# Fitting a minibinder to a phage integrase domain

This site asks a binder to cover aromatic and aliphatic side chains, including Y53, I56 and Y70, while accommodating the polar Q60 and the acidic E58 and E63 beside them. It belongs to a phage integrase N-terminal SAM-like domain-containing protein from Clostridium.

Target sequence: MSELRNKMKMYMELKGYSSITIKYYLRNISNFAKFYNKSPQLLGEKEINGYLYYCITEKQLTERSVNIIYSTLKLLYTKILM

Starting binder, 84 residues: MSYRERYERLLRRLARVSPEAARALERVVARGGPPDEPDVRLDRVLDRLDALIFVARRVDEGIAFLLRQIAQIYREARAERAAR

Co-folded model of the target and the binder:
Amino acid sequence: MSELRNKMKMYMELKGYSSITIKYYLRNISNFAKFYNKSPQLLGEKEINGYLYYCITEKQLTERSVNIIYSTLKLLYTKILM
Amino acid sequence: MSYRERYERLLRRLARVSPEAARALERVVARGGPPDEPDVRLDRVLDRLDALIFVARRVDEGIAFLLRQIAQIYREARAERAAR
């Protein structure tokens, strides 16, 4: 987790993301990993979809909040974990 | 056909395509009520359905289509209530 967290943080800093956005994205990744009790490297599209459904049904998150979480995970898997 | 019967048929089809999406829908309905319940929170259920559709369309348009059909039942119920 710490290597992955650092890689994500460094990437987002290089791309010019605000410190506030980086904080939220890193938290989103942490919450995702904790939900499955596994490193994101061991998870995939099925787990992403299940987590987003959980956020909707159990956490009652808004569509906008769910979209931000989706954007976080998309960035992680397409740019960091490729 | 009643709202309940239409809902149940669509839920059964959804469960065959995606048990995960069907379970999510059932949790939404458990909180907000089925479409024929007198005290159903129609706008709340529709809001939650929109969020489910947002996720579903990224997975499979078939799932999203079924969820939109279920949302239509709730929209019809809302229109009927407003007309009273």
């Amino acid at each position: 987790m710490s290597e992955l967290r650092n890689k994500m943080k460094m990437y987002m800093e290089l791309k010019g993301y605000s410190s506030i956005t980086i904080k939220y994205y890193l938290r989103n990744i942490s919450n995702f990993a904790k939900f499955y009790n596994k490193s994101p490297q061991l998870l995939g599209e099925k787990e992403i979809n299940g987590y987003l459904y959980y956020c909707i049904t159990e956490k009652q998150l808004t569509e906008r909040s769910v979209n931000i979480i989706y954007s976080t995970l998309k960035l992680l898997y397409t740019k960091i974990l490729m | 056909m009643s709202y309940r019967e239409r809902y149940e048929r669509l839920l059964r089809r959804l469960a065959r395509v995606s048990p995960e999406a069907a379970r999510a829908l059932e949790r939404v309905v458990a909180r907000g009520g089925p479409p024929d319940e007198p005290d159903v929170r129609l706008d709340r259920v529709l809001d939650r359905l929109d969020a489910l559709i947002f996720v579903a369309r990224r997975v499979d348009e078939g799932i999203a289509f079924l969820l939109r059909q279920i949302a239509q039942i709730y929209r019809e119920a809302r229109a009927e209530r407003a007309a009273r």

All structures and binding effects here are computed, not measured in a laboratory. Each mutant is made from the running best and compared with it.

## E to R at position 20

In binder helix 2, E20 hydrogen-bonds to the backbone of target G50 and rests against Y53. What does arginine do here?

A large loss is predicted. R20 touches both target residues but lacks the hydrogen bond, which may be the cost.

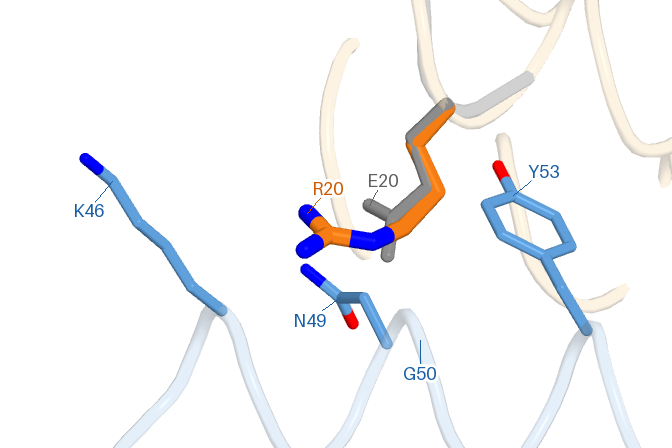
E to R at position 20 near target N49, G50 and Y53, with the old side chain gray, the new one orange and target residues blue. These views use one predicted model apiece and draw its polar contacts as dashes; a bond that most other predictions lack is treated as absent in the text.

## F to R at position 54

F54, in binder helix 3, lies against target N67. How does a positive charge compare with the ring?

It is predicted to be strongly deleterious. The mutant has no reliable modelled placement, suggesting that a flexible, charged chain cannot replace the flat, nonpolar surface.

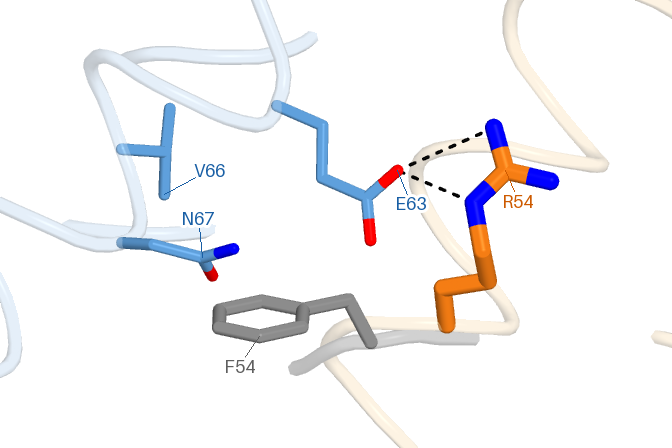
F to R at position 54, with target E63, V66 and N67.

## R to E at position 48 and A to N at position 56

In binder helix 3, R48 hydrogen-bonds to the backbone of target I56 and L61, while A56 grazes target Y53. What happens when both change?

The pair brings a large predicted loss. The binding arrangement becomes uncertain, and this mutant alone cannot separate the two changes.

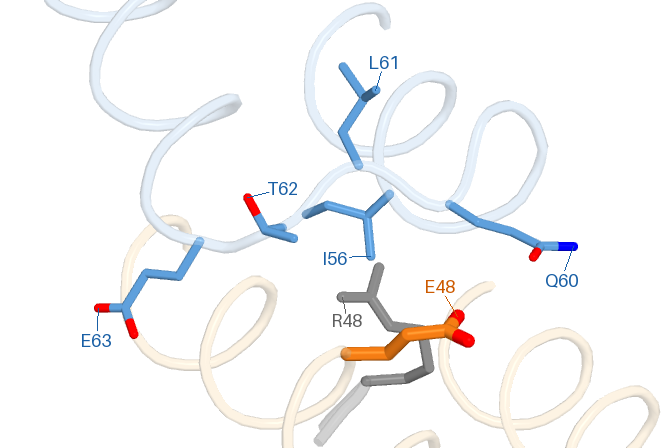
R to E at position 48, with target I56, Q60, L61 and E63.

## R to E at position 27

R27, in binder helix 2, contacts target T57 and forms a salt bridge with E58. What follows from reversing its charge?

The change is predicted to be highly deleterious. No dependable complex emerges, plausibly because repulsion replaces attraction to E58.

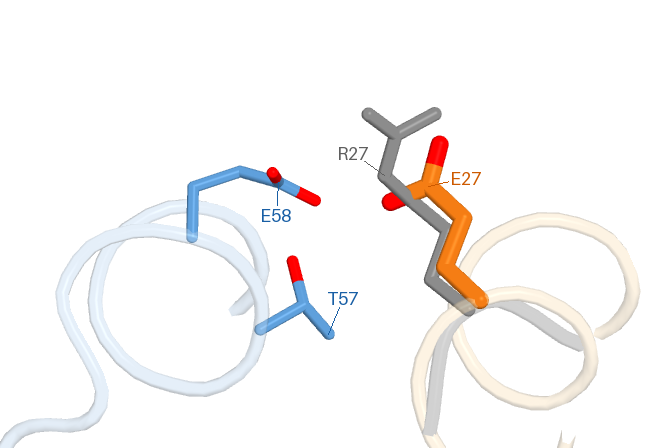
R to E at position 27, overlaid on the earlier pose, with target T57 and E58.

## R to E at position 48

How does glutamate fare alone in place of binder R48, which bonds to the backbone of target I56 and L61?

Again the predicted loss is large, even without the change at 56. The placement is unresolved. Glutamate cannot donate hydrogen bonds to backbone carbonyls, and target E63 may repel it.

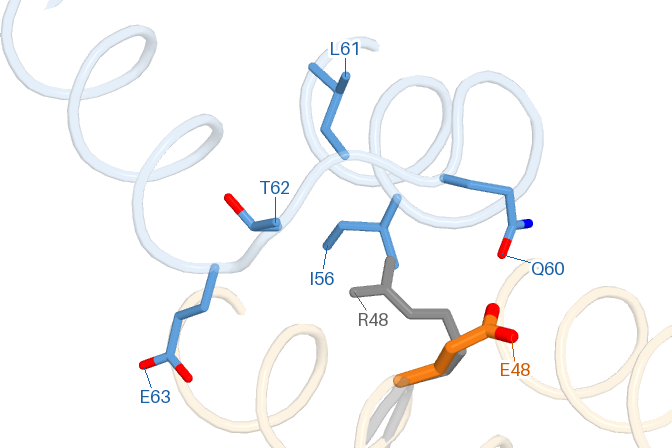
R to E at position 48, overlaid on the earlier pose, with target I56, Q60, L61 and E63.

## F to D at position 54

What if a short acid replaces the binder ring beside target N67?

This is predicted to be severely deleterious. The model cannot place the binder with confidence. With both charges faring poorly, the missing ring is a likely common cause.

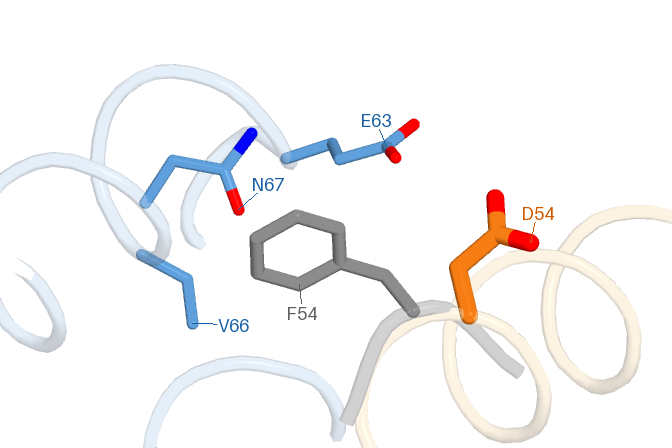
F to D at position 54, with target E63, V66 and N67.

## A to L at position 24

A24, in binder helix 2, sits against target Y53. What does a larger hydrophobic side chain do?

It gives a large predicted loss. No well-defined complex results, perhaps because leucine needs more room than the tyrosine leaves.

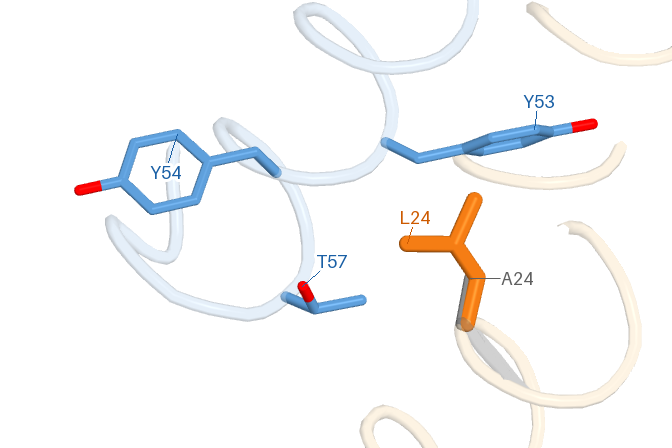
A to L at position 24, overlaid on the earlier pose, with target Y53, Y54 and T57.

## A to S at position 51 and F to E at position 54

In binder helix 3, A51 touches target I56 and F54 touches N67. How do two polar replacements fare?

Together they are predicted to be deleterious. S51 keeps I56 and hydrogen-bonds to target E63, while E54 only brushes E63. Elsewhere, binder R31 gains a salt bridge to target E58, but binder L52 leaves I56 and R48 loses its bond to L61. Lost packing may outweigh the new polar contacts, though neither change is isolated.

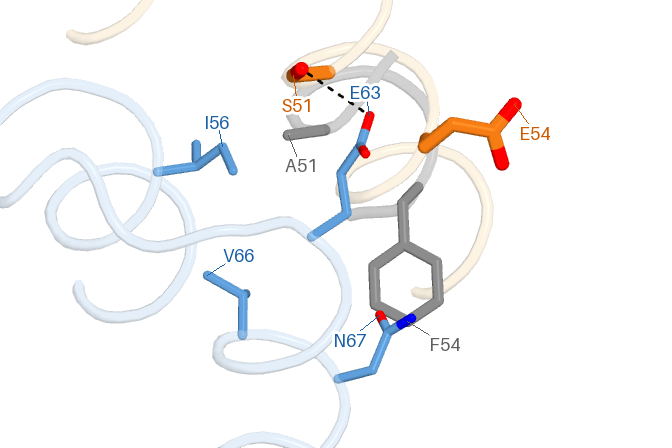
A to S at position 51 and F to E at position 54, with target I56, E63, V66 and N67.

## R to Y at position 27

Binder R27 meets target T57 and pairs with E58. What is the effect of an uncharged aromatic?

The predicted loss is large. Y27 touches both residues but forms no salt bridge. Taken with the glutamate mutant, this suggests that the positive charge matters.

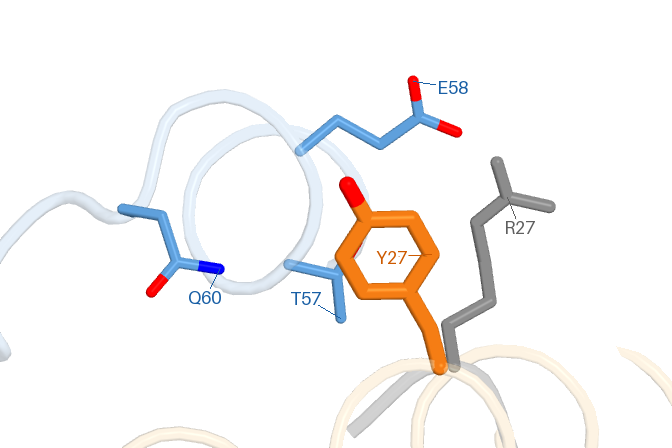
R to Y at position 27, with target T57, E58 and Q60.

## E to G at position 20

What comes of removing the binder side chain that reaches target G50 and Y53?

Removal is predicted to be strongly deleterious. The docking becomes uncertain. Like arginine, glycine gives up glutamate's interactions, and it may also loosen the helix.

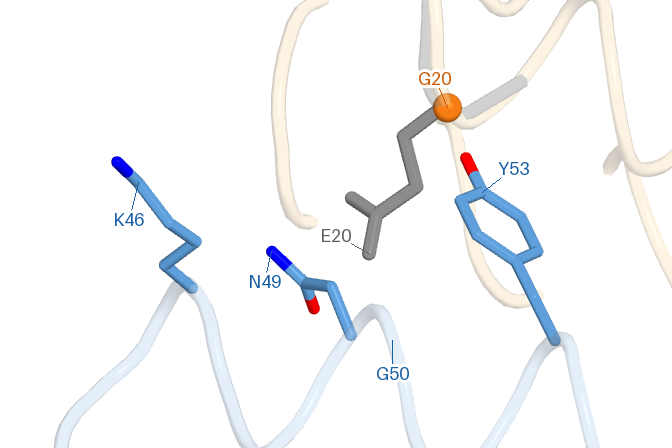
E to G at position 20, with target N49, G50 and Y53.

## G to H at position 32

G32, in binder helix 2, has no consistent target contact. What does adding a side chain do?

The change is predicted to be beneficial, and this mutant becomes the running best. H32 only skims target Q60, too little to explain the gain clearly.

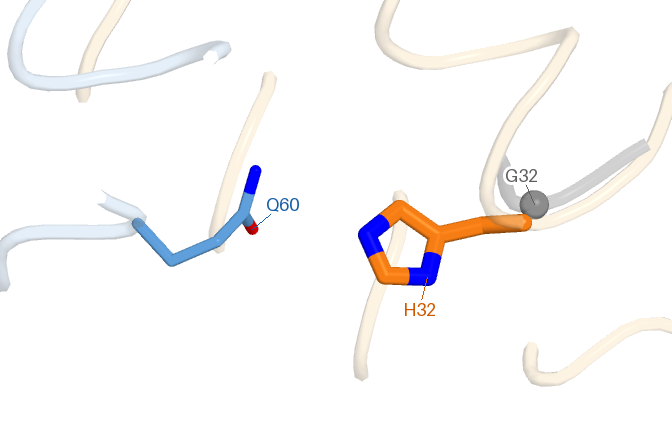
G to H at position 32, with target Q60.

## A to L at position 24, with H32 present

Binder A24 still rests against target Y53. How does leucine fare in this background?

A large loss is again predicted. The placement is unreliable, consistent with tight space beside Y53.

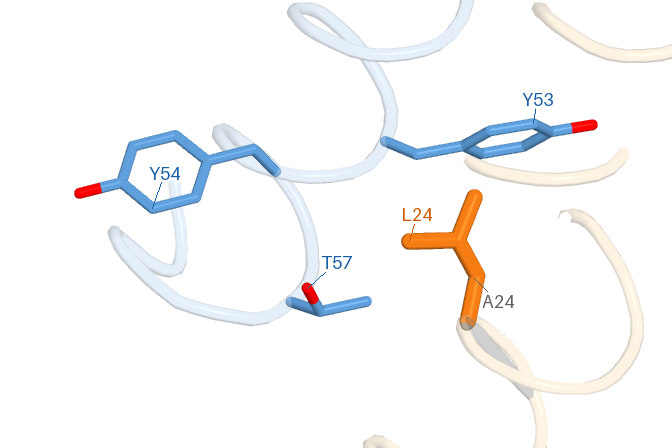
A to L at position 24, overlaid on the earlier pose, with target Y53, Y54 and T57.

## R to N at position 48

Binder R48 bonds to the backbone of target I56 and L61 and now also touches Q60. What does a short, neutral amide do?

It brings a large predicted gain and is carried forward. N48 contacts I56 and hydrogen-bonds to Q60. Binder H32 also bonds to Q60, R31 bonds to the target T57 backbone, and D50 meets target E63. Asparagine may let these neighbours settle closer while, unlike glutamate, donating hydrogen bonds and adding no negative charge.

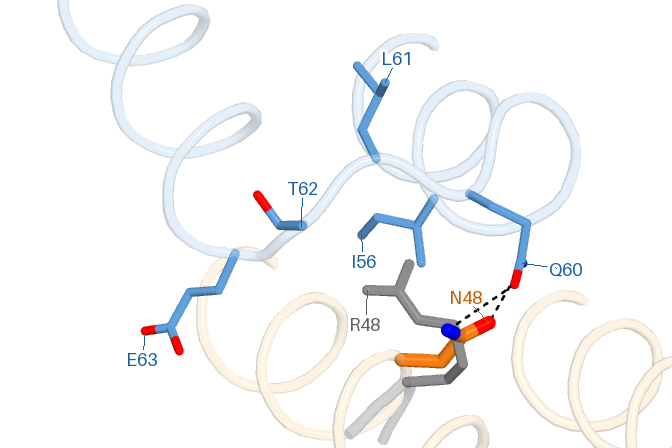
R to N at position 48, with target I56, Q60, L61 and E63.

## H to Y at position 32

Binder H32 now hydrogen-bonds to target Q60. How does a larger polar ring compare?

Tyrosine is predicted to be highly deleterious. It still bonds to Q60 and lies against it, but binder N48 loses contact with target I56. The extra bulk may shift the fit, though the contacts hardly explain so large a loss.

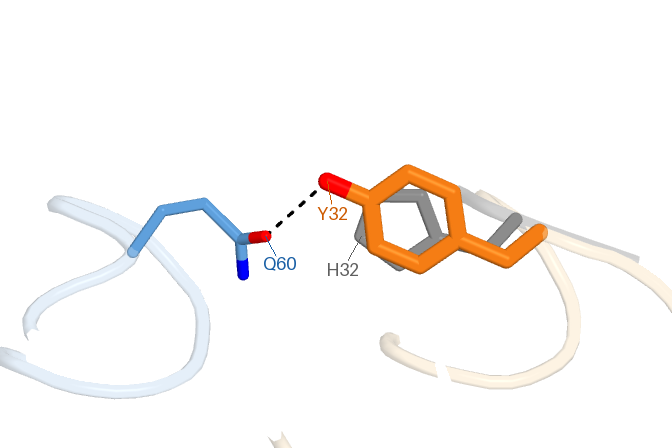
H to Y at position 32, with target Q60.

## A to D at position 51 and V to A at position 55

In binder helix 3, A51 touches target I56 and E63, and V55 touches target N49, L52 and Y53. What results from adding an acid and trimming the valine?

The result is a large predicted loss. The complex is poorly defined. Charge beside E63, reduced hydrophobic contact, or both could be responsible.

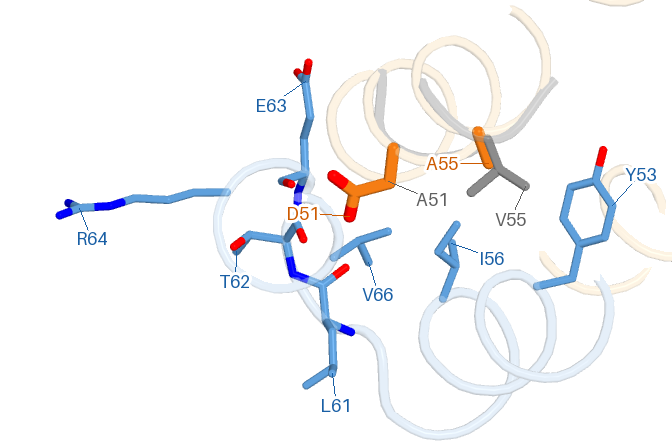
A to D at position 51 and V to A at position 55, overlaid on the earlier pose, with target Y53, I56, E63 and V66.

## F to E at position 54

Binder F54 now spans target E63, V66, N67 and Y70. What does glutamate do on its own?

It is predicted to be severely deleterious. E54 contacts only E63, placing like charges together, and binder D50 loses that contact. Losing the ring's broad coverage probably matters, as with arginine and aspartate.

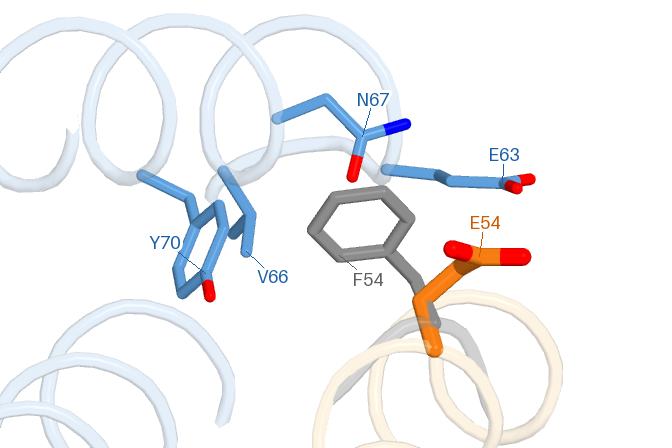
F to E at position 54, with target E63, V66, N67 and Y70.

## P to L at position 34 and V to Q at position 59

Binder P34 lies in a loop without lasting target contact, and V59, in helix 3, touches target N49. How does this pair of changes fare?

A gain is predicted, and both enter the running best. L34 makes no steady contact, while Q59 keeps N49 and reaches target Y53 with a hydrogen bond. Binder N48 loses its touch on I56. The new bond may help, but an indirect effect of the loop change cannot be excluded.

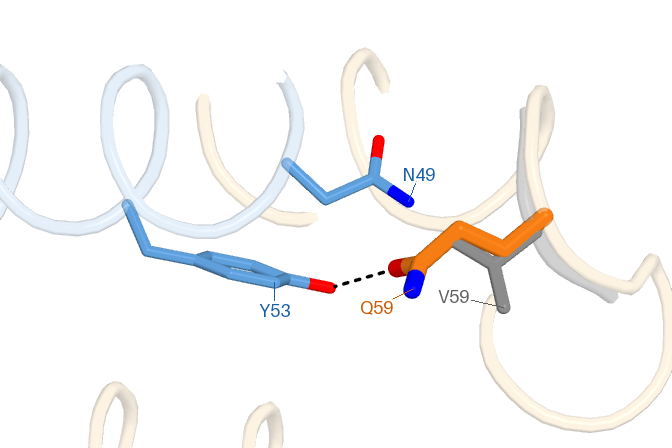
V to Q at position 59, with target N49 and Y53.

## A to V at position 51

Binder A51 sits against target I56 and E63. What does a branched side chain do here?

The predicted loss is large. No trustworthy placement is found. Valine may crowd this spot, and it also suits helices less than alanine does.

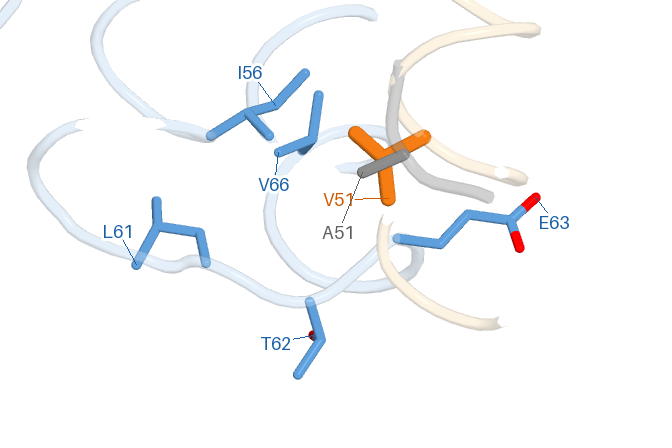
A to V at position 51, with target I56, L61, E63 and V66.

## What this target wants from a binder

The overall best carries H32, L34, N48 and Q59. It has a confidently modelled interface and a large predicted gain over the start.

Final binder: MSYRERYERLLRRLARVSPEAARALERVVARHGLPDEPDVRLDRVLDNLDALIFVARRQDEGIAFLLRQIAQIYREARAERAAR

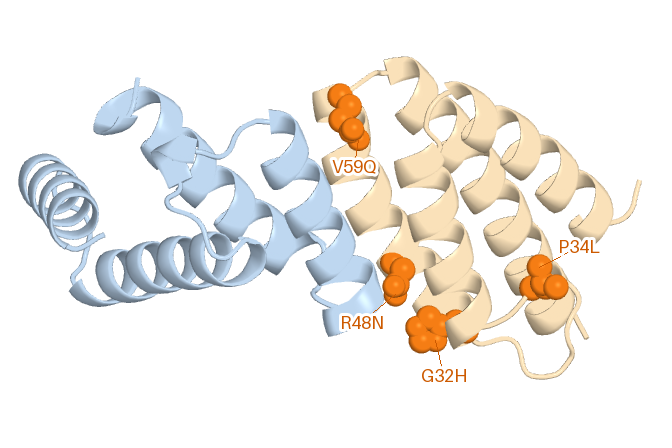
The whole final complex, with the target pale blue, the binder pale orange and side chains that differ from the start as orange spheres.

The predictions favor a close-fitting nonpolar centre. Binder A24 and A51 stay small against target Y53 and I56, binder L52 and V55 cover the surface around those residues, and the F54 ring spans target E63, V66, N67 and Y70.

Around that centre they favor specific polar partners: glutamate at binder position 20 beside target Y53, arginine at 27 for E58, and histidine at 32 with asparagine at 48 for Q60. Binder R31 bonds to the target T57 backbone, and Q59, tested only together with L34, bonds to Y53.

They disfavor added bulk at binder positions 24 and 51, tyrosine at 32, an acid at 48, either charge at 54, and giving up E20 or the salt bridge at 27.